# Engineering a minibinder against an Endozoicomonas WD40 domain

Target sequence: MTASCDHTAKIHGLQVDGSWVEKAIIYHKDWLRSVTFSPDGCHLVTASSDKKAKIYGLSHNGSWVIKAIISHKRPITSATFSADGRYIVTASEDYTARITELRGSN

Starting binder, 80 residues: MSSIEIRFSLNREELRAQLRSLIRLMARIGLGPEAVLRVVSDLIREVARSDAAGLSPEEVAEIEEDARADIAEILAEESQ

Predicted structure:
Amino acid sequence: MTASCDHTAKIHGLQVDGSWVEKAIIYHKDWLRSVTFSPDGCHLVTASSDKKAKIYGLSHNGSWVIKAIISHKRPITSATFSADGRYIVTASEDYTARITELRGSN
Amino acid sequence: MSSIEIRFSLNREELRAQLRSLIRLMARIGLGPEAVLRVVSDLIREVARSDAAGLSPEEVAEIEEDARADIAEILAEESQ
């Protein structure tokens, strides 16, 4: 049984010819509450009932690679980027919010 | 990697103070008003779902209105 609670999201990219193609499969063990892109479109963050927010970055070859995982004690209801993409704000059913700094150059 | 965690109380006055602190932090790191409102609204909804909070729909609406006012005030202050 491959993850009986396997709730996946697929990221599609627009090709030069206007067609959509699958670029990545986001794997979570429970329902996704949101998928939010960074303002520059080069990162995304998921919020999931599996208590994790996963941050993906777009690599130079066009694939999405996991960069970080933020964990809460209960399902995450929202996750969003700061305008410059340096921070992630997560909110959770555990009655907490976290502001997490992603490493980046100044 | 560093993070700041804010835990929200079921007490209304403490909740508002904690939400104001979160709003100020989000403004300082550059979240816009729509993102700030979304995060704050989700947190209020989770508190409102708690039986221990015992909030009436009217009280929830008041908390939401206070939050909108606080967002507007704080974002204006931080944009200076």
């Amino acid at each position: 049984m491959t993850a009986s609670c396997d709730h996946t999201a697929k990221i599609h990219g627009l090709q030069v010819d206007g067609s959509w193609v699958e670029k990545a499969i986001i794997y979570h063990k429970d329902w996704l509450r949101s998928v939010t892109f960074s303002p520059d479109g080069c990162h995304l963050v998921t919020a999931s009932s599996d208590k994790k927010a996963k941050i993906y970055g777009l690599s130079h070859n066009g694939s999405w690679v996991i960069k970080a995982i933020i964990s809460h004690k209960r399902p995450i209801t929202s996750a969003t980027f700061s305008a410059d993409g340096r921070y992630i704000v997560t909110a959770s059913e555990d009655y907490t919010a976290r502001i997490t700094e992603l490493r980046g150059s100044n | 990697m560093s993070s700041i965690e804010i835990r929200f109380s079921l007490n209304r006055e403490e909740l508002r103070a904690q939400l104001r602190s979160l709003i100020r932090l989000m403004a300082r790191i550059g979240l816009g008003p729509e993102a700030v409102l979304r995060v704050v609204s989700d947190l209020i909804r989770e508190v409102a779902r708690s039986d221990a909070a015992g909030l009436s729909p009217e009280e929830v609406a008041e908390i939401e209105e206070d939050a909108r006012a606080d967002i507007a005030e704080i974002l204006a202050e931080e944009s200076q």

The target is an anaphase-promoting complex subunit 4 WD40 domain-containing protein from an unclassified Endozoicomonas; the sequence may represent just one domain.

The binder's first strand pairs with a target strand, using residues 2, 4, 6 and the adjoining 8 to form backbone hydrogen bonds with target Glu101, Ile99, Ala97 and Tyr95. Two binder helices and their connecting loop cover the neighboring sheet, where the target's nonpolar Val89, Ala91, Ala97 and Ile99 are bordered by polar Thr77, Ser78, Ser82 and Glu93.

All structures and effects on binding described here are computed predictions, not measurements. Each round makes replacements in the parent sequence, the best design so far, and is judged against it.

## Round 1: S3T

If S3T is applied to the binder, binding is predicted to stay flat. On the binder's strand, Ser3 hydrogen-bonds to target Arg98 and rests against Thr100. Threonine keeps a hydroxyl group and reverses these roles, apparently an even trade. The parent sequence is retained.

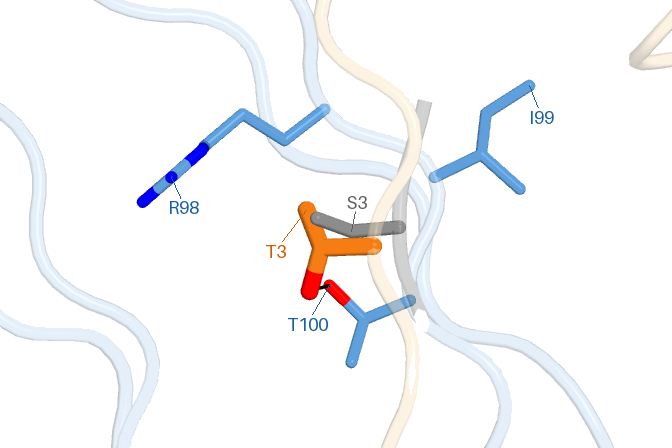
S3T beside target Arg98, Ile99 and Thr100, with the old side chain gray, the new one orange and target residues blue. Dashes in these pictures mark polar contacts in a single prediction; the text counts only contacts that most of the models share.

## Round 2: R7H, G30E, L31K and R38A

Should these four replacements be adopted, the target is expected to be held far more weakly. In the parent sequence, Arg7 hydrogen-bonds to the backbone of target Asp94, Gly30 to that of Ala83, and Leu31 touches target Ser82 and Val89. Binder Arg38 has no steady partner.

The variant cannot be placed reliably on the target and is discarded. Putting charged lysine beside nonpolar Val89 is one plausible cost, but no replacement is tested separately.

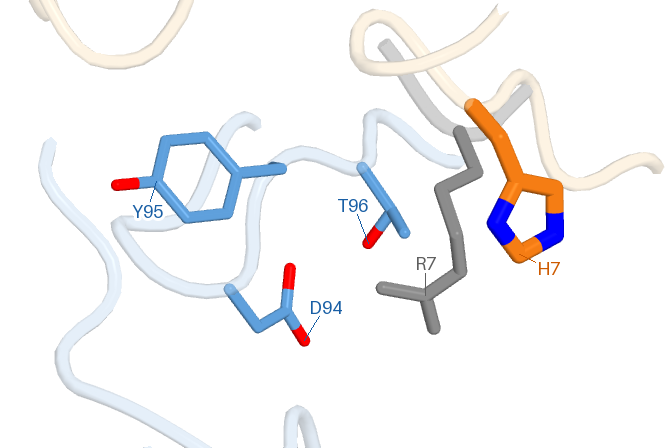
R7H with target Asp94, Tyr95 and Thr96.

## Round 3: I4V, E5N, V39A and D42E

The likely effect of this set is that predicted binding gets much weaker. It alters both the binder's strand, where Ile4 pairs with target Ile99 and Glu5 lies against Thr96 and Arg98, and its second helix, where Val39 meets target Val89 and Asp42 bonds to Ser78. Shrinking two nonpolar side chains may loosen packing, although no dependable model of the complex emerges to show this. The set is dropped.

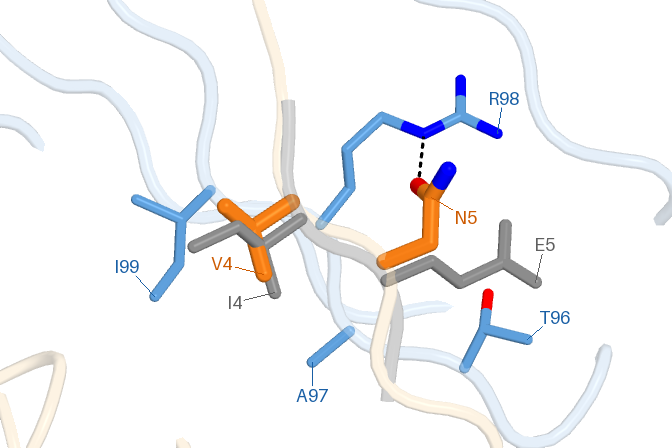
E5N and I4V with target Thr96, Ala97, Arg98 and Ile99.

## Round 4: L22V and G30F

For the modelled complex, L22V with G30F is an affinity-reducing change. Leu22, in the binder's first helix, lies against target Ala97 and Ile99, which the shorter valine scarcely reaches. Binder Phe30 preserves the backbone bond to target Ala83, though it may strain a loop suited to glycine. Either replacement could be responsible, and neither is kept.

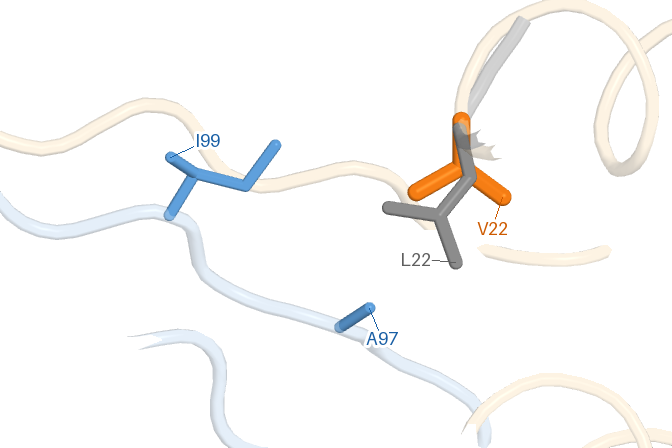
L22V with target Ala97 and Ile99.

## Round 5: I29E, R38K, D42E and R49F

If these replacements are applied, predicted binding falls sharply. Binder Ile29 originally contacts target Ser82 and Tyr87, and binder Asp42 bonds to Ser78; positions 38 and 49 make little contact. The variant's position on the target is uncertain, so the cost of burying glutamate at position 29 is only a possible explanation. The parent sequence stands.

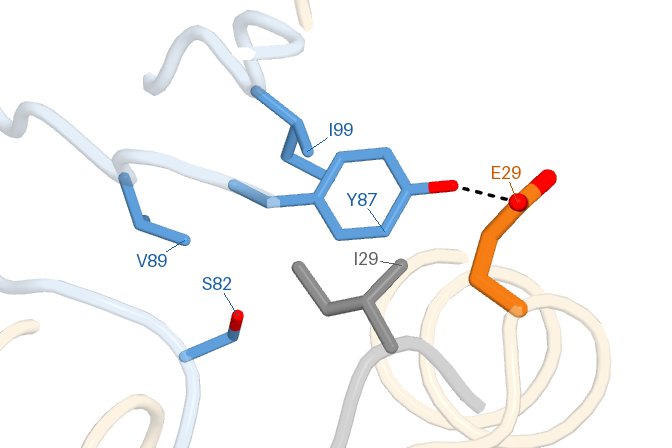
I29E with target Ser82, Tyr87, Val89 and Ile99.

## Round 6: I29V

Should I29V be adopted, the target is predicted to be held about equally tightly. Valine keeps the contact with target Tyr87 and exchanges Ser82 for Ile99. A smaller branched, nonpolar side chain seems sufficient here, but offers no advantage and is not carried forward.

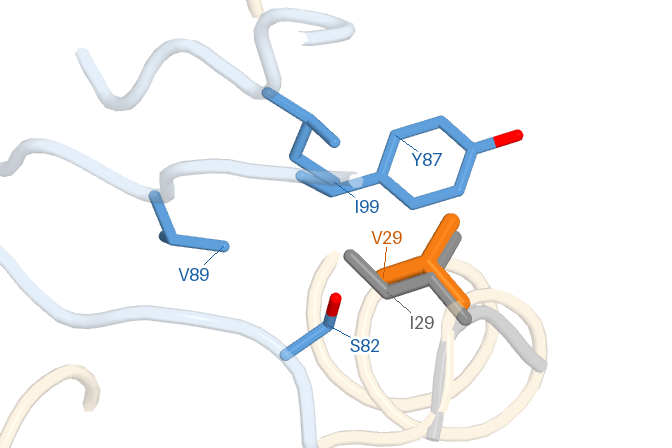
I29V with target Ser82, Tyr87, Val89 and Ile99.

## Round 7: F8M

The expected effect of F8M is that binding gets stronger. Just beyond the binder's strand, Phe8 lies against target Thr96 and Ala97. Methionine lies against Tyr95 instead, preserving the backbone bond to that residue. Binder Ser50 also gains contact with Tyr95, and binder Asp42 bonds to target Thr77, although binder Leu22 and Glu46 lose touch with Ile99 and Thr77, respectively.

A flexible chain may let the second helix settle better than a rigid ring does. F8M enters the parent sequence.

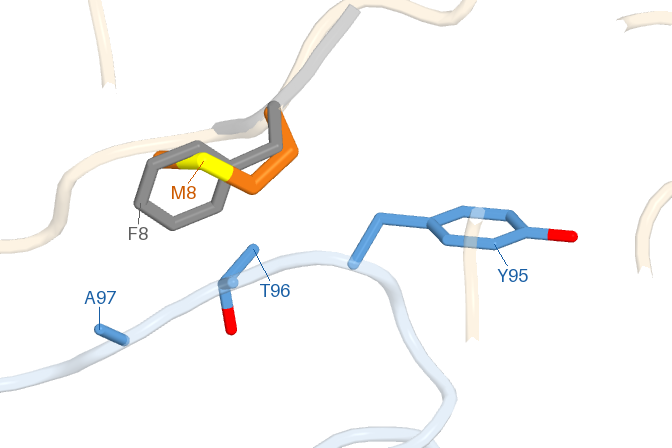
F8M with target Tyr95, Thr96 and Ala97.

## Round 8: I6V and E46A

In the computed complex, I6V with E46A is an affinity-enhancing change. Binder Val6 keeps the backbone pairing with target Ala97. On the binder's second helix, Glu46 places a negative charge near target Glu93; alanine removes it while still touching Glu93 and Tyr95. Binder Arg38 also comes against target Ser78.

Relief of repulsion is a reasonable explanation, though a contribution from I6V cannot be excluded. Both replacements are carried forward.

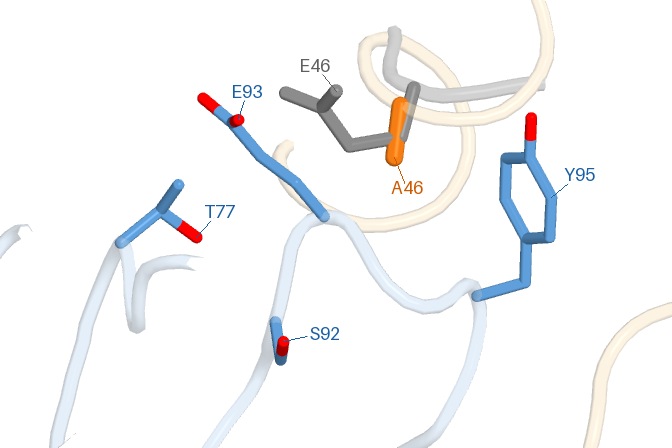
E46A with target Thr77, Ser92, Glu93 and Tyr95.

## Round 9: L43I and V47I

If L43I and V47I are applied, binding is predicted to go down. Leu43, in the binder's second helix, contacts target Ala91 and Thr96, whereas isoleucine retains only Ala91. Binder Ile47 meets target Tyr95 more fully than valine does, but binder Ala46 loses that contact and Asp42 loses its bond to target Thr77. The helix may be sitting less snugly. The pair is dropped.

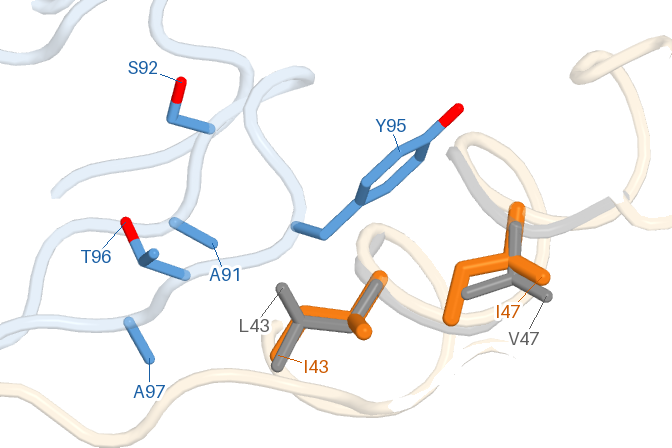
L43I and V47I with target Ala91, Ser92, Tyr95, Thr96 and Ala97.

## Round 10: S2H, S3T, L31V and S79A

Should this set be adopted, the target is expected to be held about as tightly as before. Binder His2 maintains the pairing with target Glu101, and Thr3 hydrogen-bonds to target Thr100. In the binder's loop, Val31 keeps target Ser82 but gives up leucine's contacts with Thr80 and Val89. Binder position 79 has no steady target contact. Small gains and losses may cancel, and the parent sequence is unchanged.

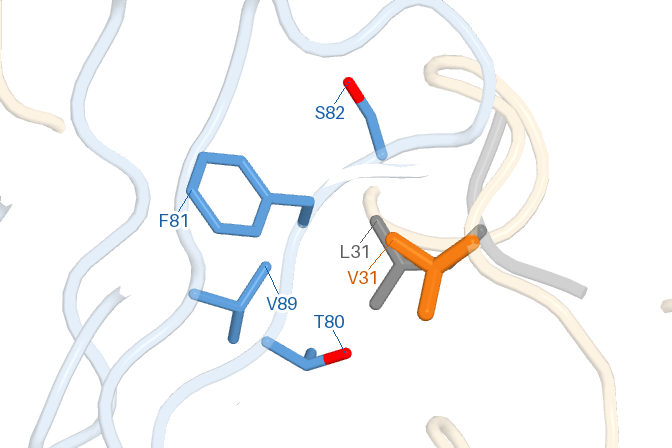
L31V with target Thr80, Phe81, Ser82 and Val89.

## Round 11: L43I

The predicted effect of L43I alone is that binding gets weaker. Where leucine rests on target Ala91 and Thr96, isoleucine only grazes Ala91 and Ala97. The two are isomers, so shape probably matters: branching nearer the backbone seems to fit this surface less well. L43I could therefore account for the loss in round 9. Leucine stays.

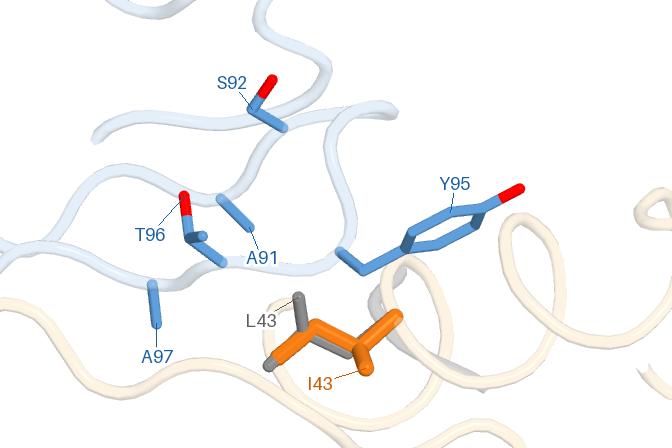
L43I with target Ala91, Ser92, Tyr95, Thr96 and Ala97.

## Round 12: S2H

For the modelled complex, S2H is an affinity-neutral change. Histidine keeps serine's backbone bond to target Glu101 and adds packing and a hydrogen bond with Arg103. The contacts alone do not explain why these additions bring no gain. The parent sequence is retained.

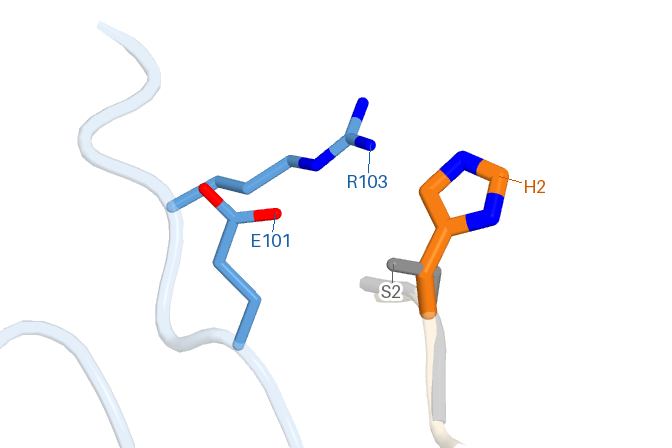
S2H with target Glu101 and Arg103.

## Round 13: I29V

If I29V is applied to the current parent sequence, predicted binding stays level. Valine touches target Tyr87, as isoleucine does, and adds Ile99. As in round 6, the position appears to accept either side chain, and the replacement is not taken up.

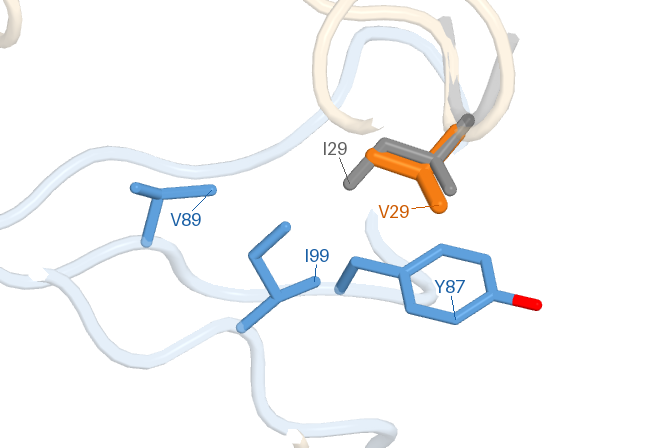
I29V with target Tyr87, Val89 and Ile99.

## Round 14: L10Y, I29M, G30V and L43Y

Should these replacements be adopted, the target is predicted to be held much more weakly. The original binder residues meet target Tyr95, Tyr87, Ala83 and the Ala91–Thr96 pair, respectively. Tyrosine could crowd position 43, and valine could distort the loop at position 30, but the variant yields no trustworthy bound structure against which to check either idea. All four are discarded.

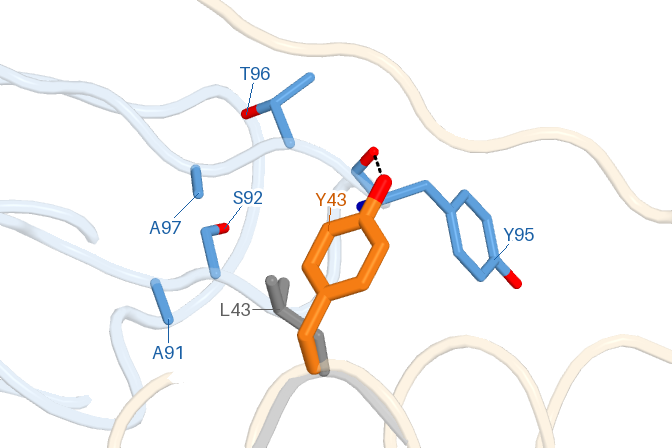
L43Y with target Ala91, Ser92, Tyr95, Thr96 and Ala97.

## Round 15: M8Y and S50L

The expected effect of M8Y with S50L is that binding gets far weaker. The losses center on target Tyr95. Binder Tyr8 keeps the backbone bond but loses methionine's packing, Leu50 touches Tyr95 without serine's hydrogen bond, and binder Leu10 loses contact. The two larger side chains may disrupt the fit around this tyrosine, though their shares cannot be separated. Neither is kept.

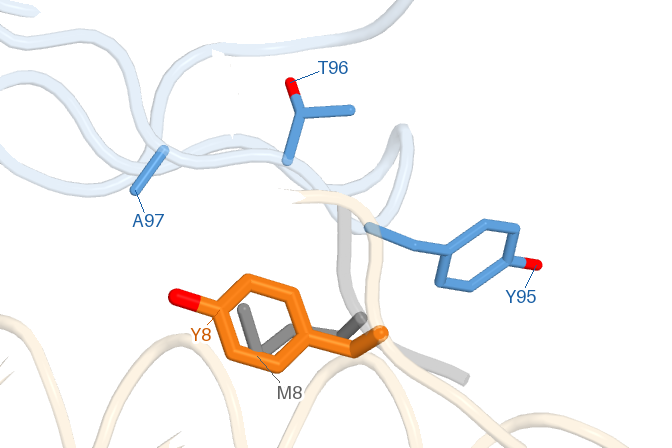
M8Y with target Tyr95, Thr96 and Ala97.

## Round 16: S2H, I29V, L31H and V39I

In the computed complex, this combination is an affinity-enhancing change. Binder His31 retains leucine's contacts with target Ser82 and Val89, trades Thr80 for Phe81, and hydrogen-bonds to the Phe81 backbone. Binder Ile39 extends valine's contact with target Val89 to Ser78 and Ala91. Binder His2 again reaches target Arg103, and Val29 stays against target Tyr87.

Because S2H and I29V are each neutral alone, the gain probably involves L31H, V39I or both, through an added polar contact and fuller coverage of the sheet. All four are carried forward.

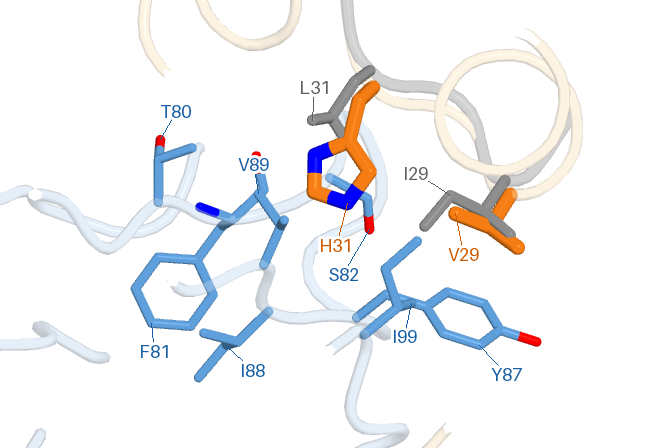
L31H and I29V with target Thr80, Phe81, Ser82, Tyr87, Ile88, Val89 and Ile99.

## The resulting design

The best design comes from round 16 and carries S2H, I6V, F8M, I29V, L31H, V39I and E46A. It is predicted to bind far better than the starting binder, with a confidently modelled interface.

Final sequence: MHSIEVRMSLNREELRAQLRSLIRLMARVGHGPEAVLRIVSDLIRAVARSDAAGLSPEEVAEIEEDARADIAEILAEESQ

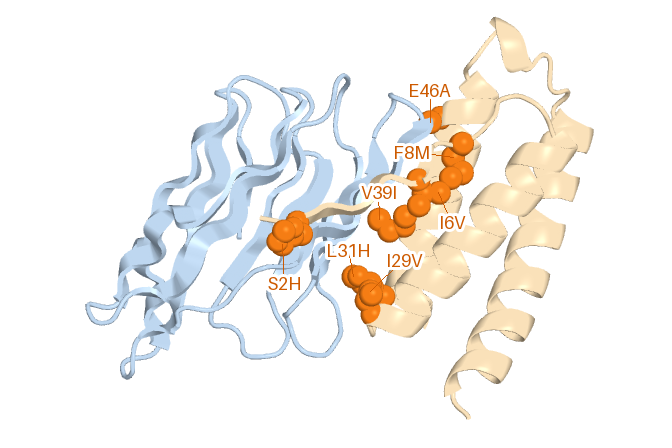
The whole final complex, with the target pale blue, the binder pale orange and side chains that differ from the start as orange spheres.

## What this target wants from a binder

The predictions favor a strand whose backbone pairs with the target from Tyr95 to Glu101. Its first side chains allow some freedom: serine or histidine serves at binder position 2, and serine or threonine at 3. Around target Tyr95, the preferred binder arrangement is flexible Met8, nonpolar Leu10 and small, hydrogen-bonding Ser50.

Over the sheet, the favored binder has leucine at 22 and 43, isoleucine or valine at 29, and Ile39 together with His31. It keeps Gly30 in the loop, Asp42 beside the hydroxyls of target Thr77 and Ser78, and a small, uncharged residue at 46 near target Glu93.

Single replacements argue most directly against isoleucine at binder position 43 and phenylalanine at 8. Combined replacements suggest, less certainly, avoiding charged residues at 29 to 31, shorter side chains at 22 and 39, glutamate at 42, and extra bulk at 8, 30, 43 and 50.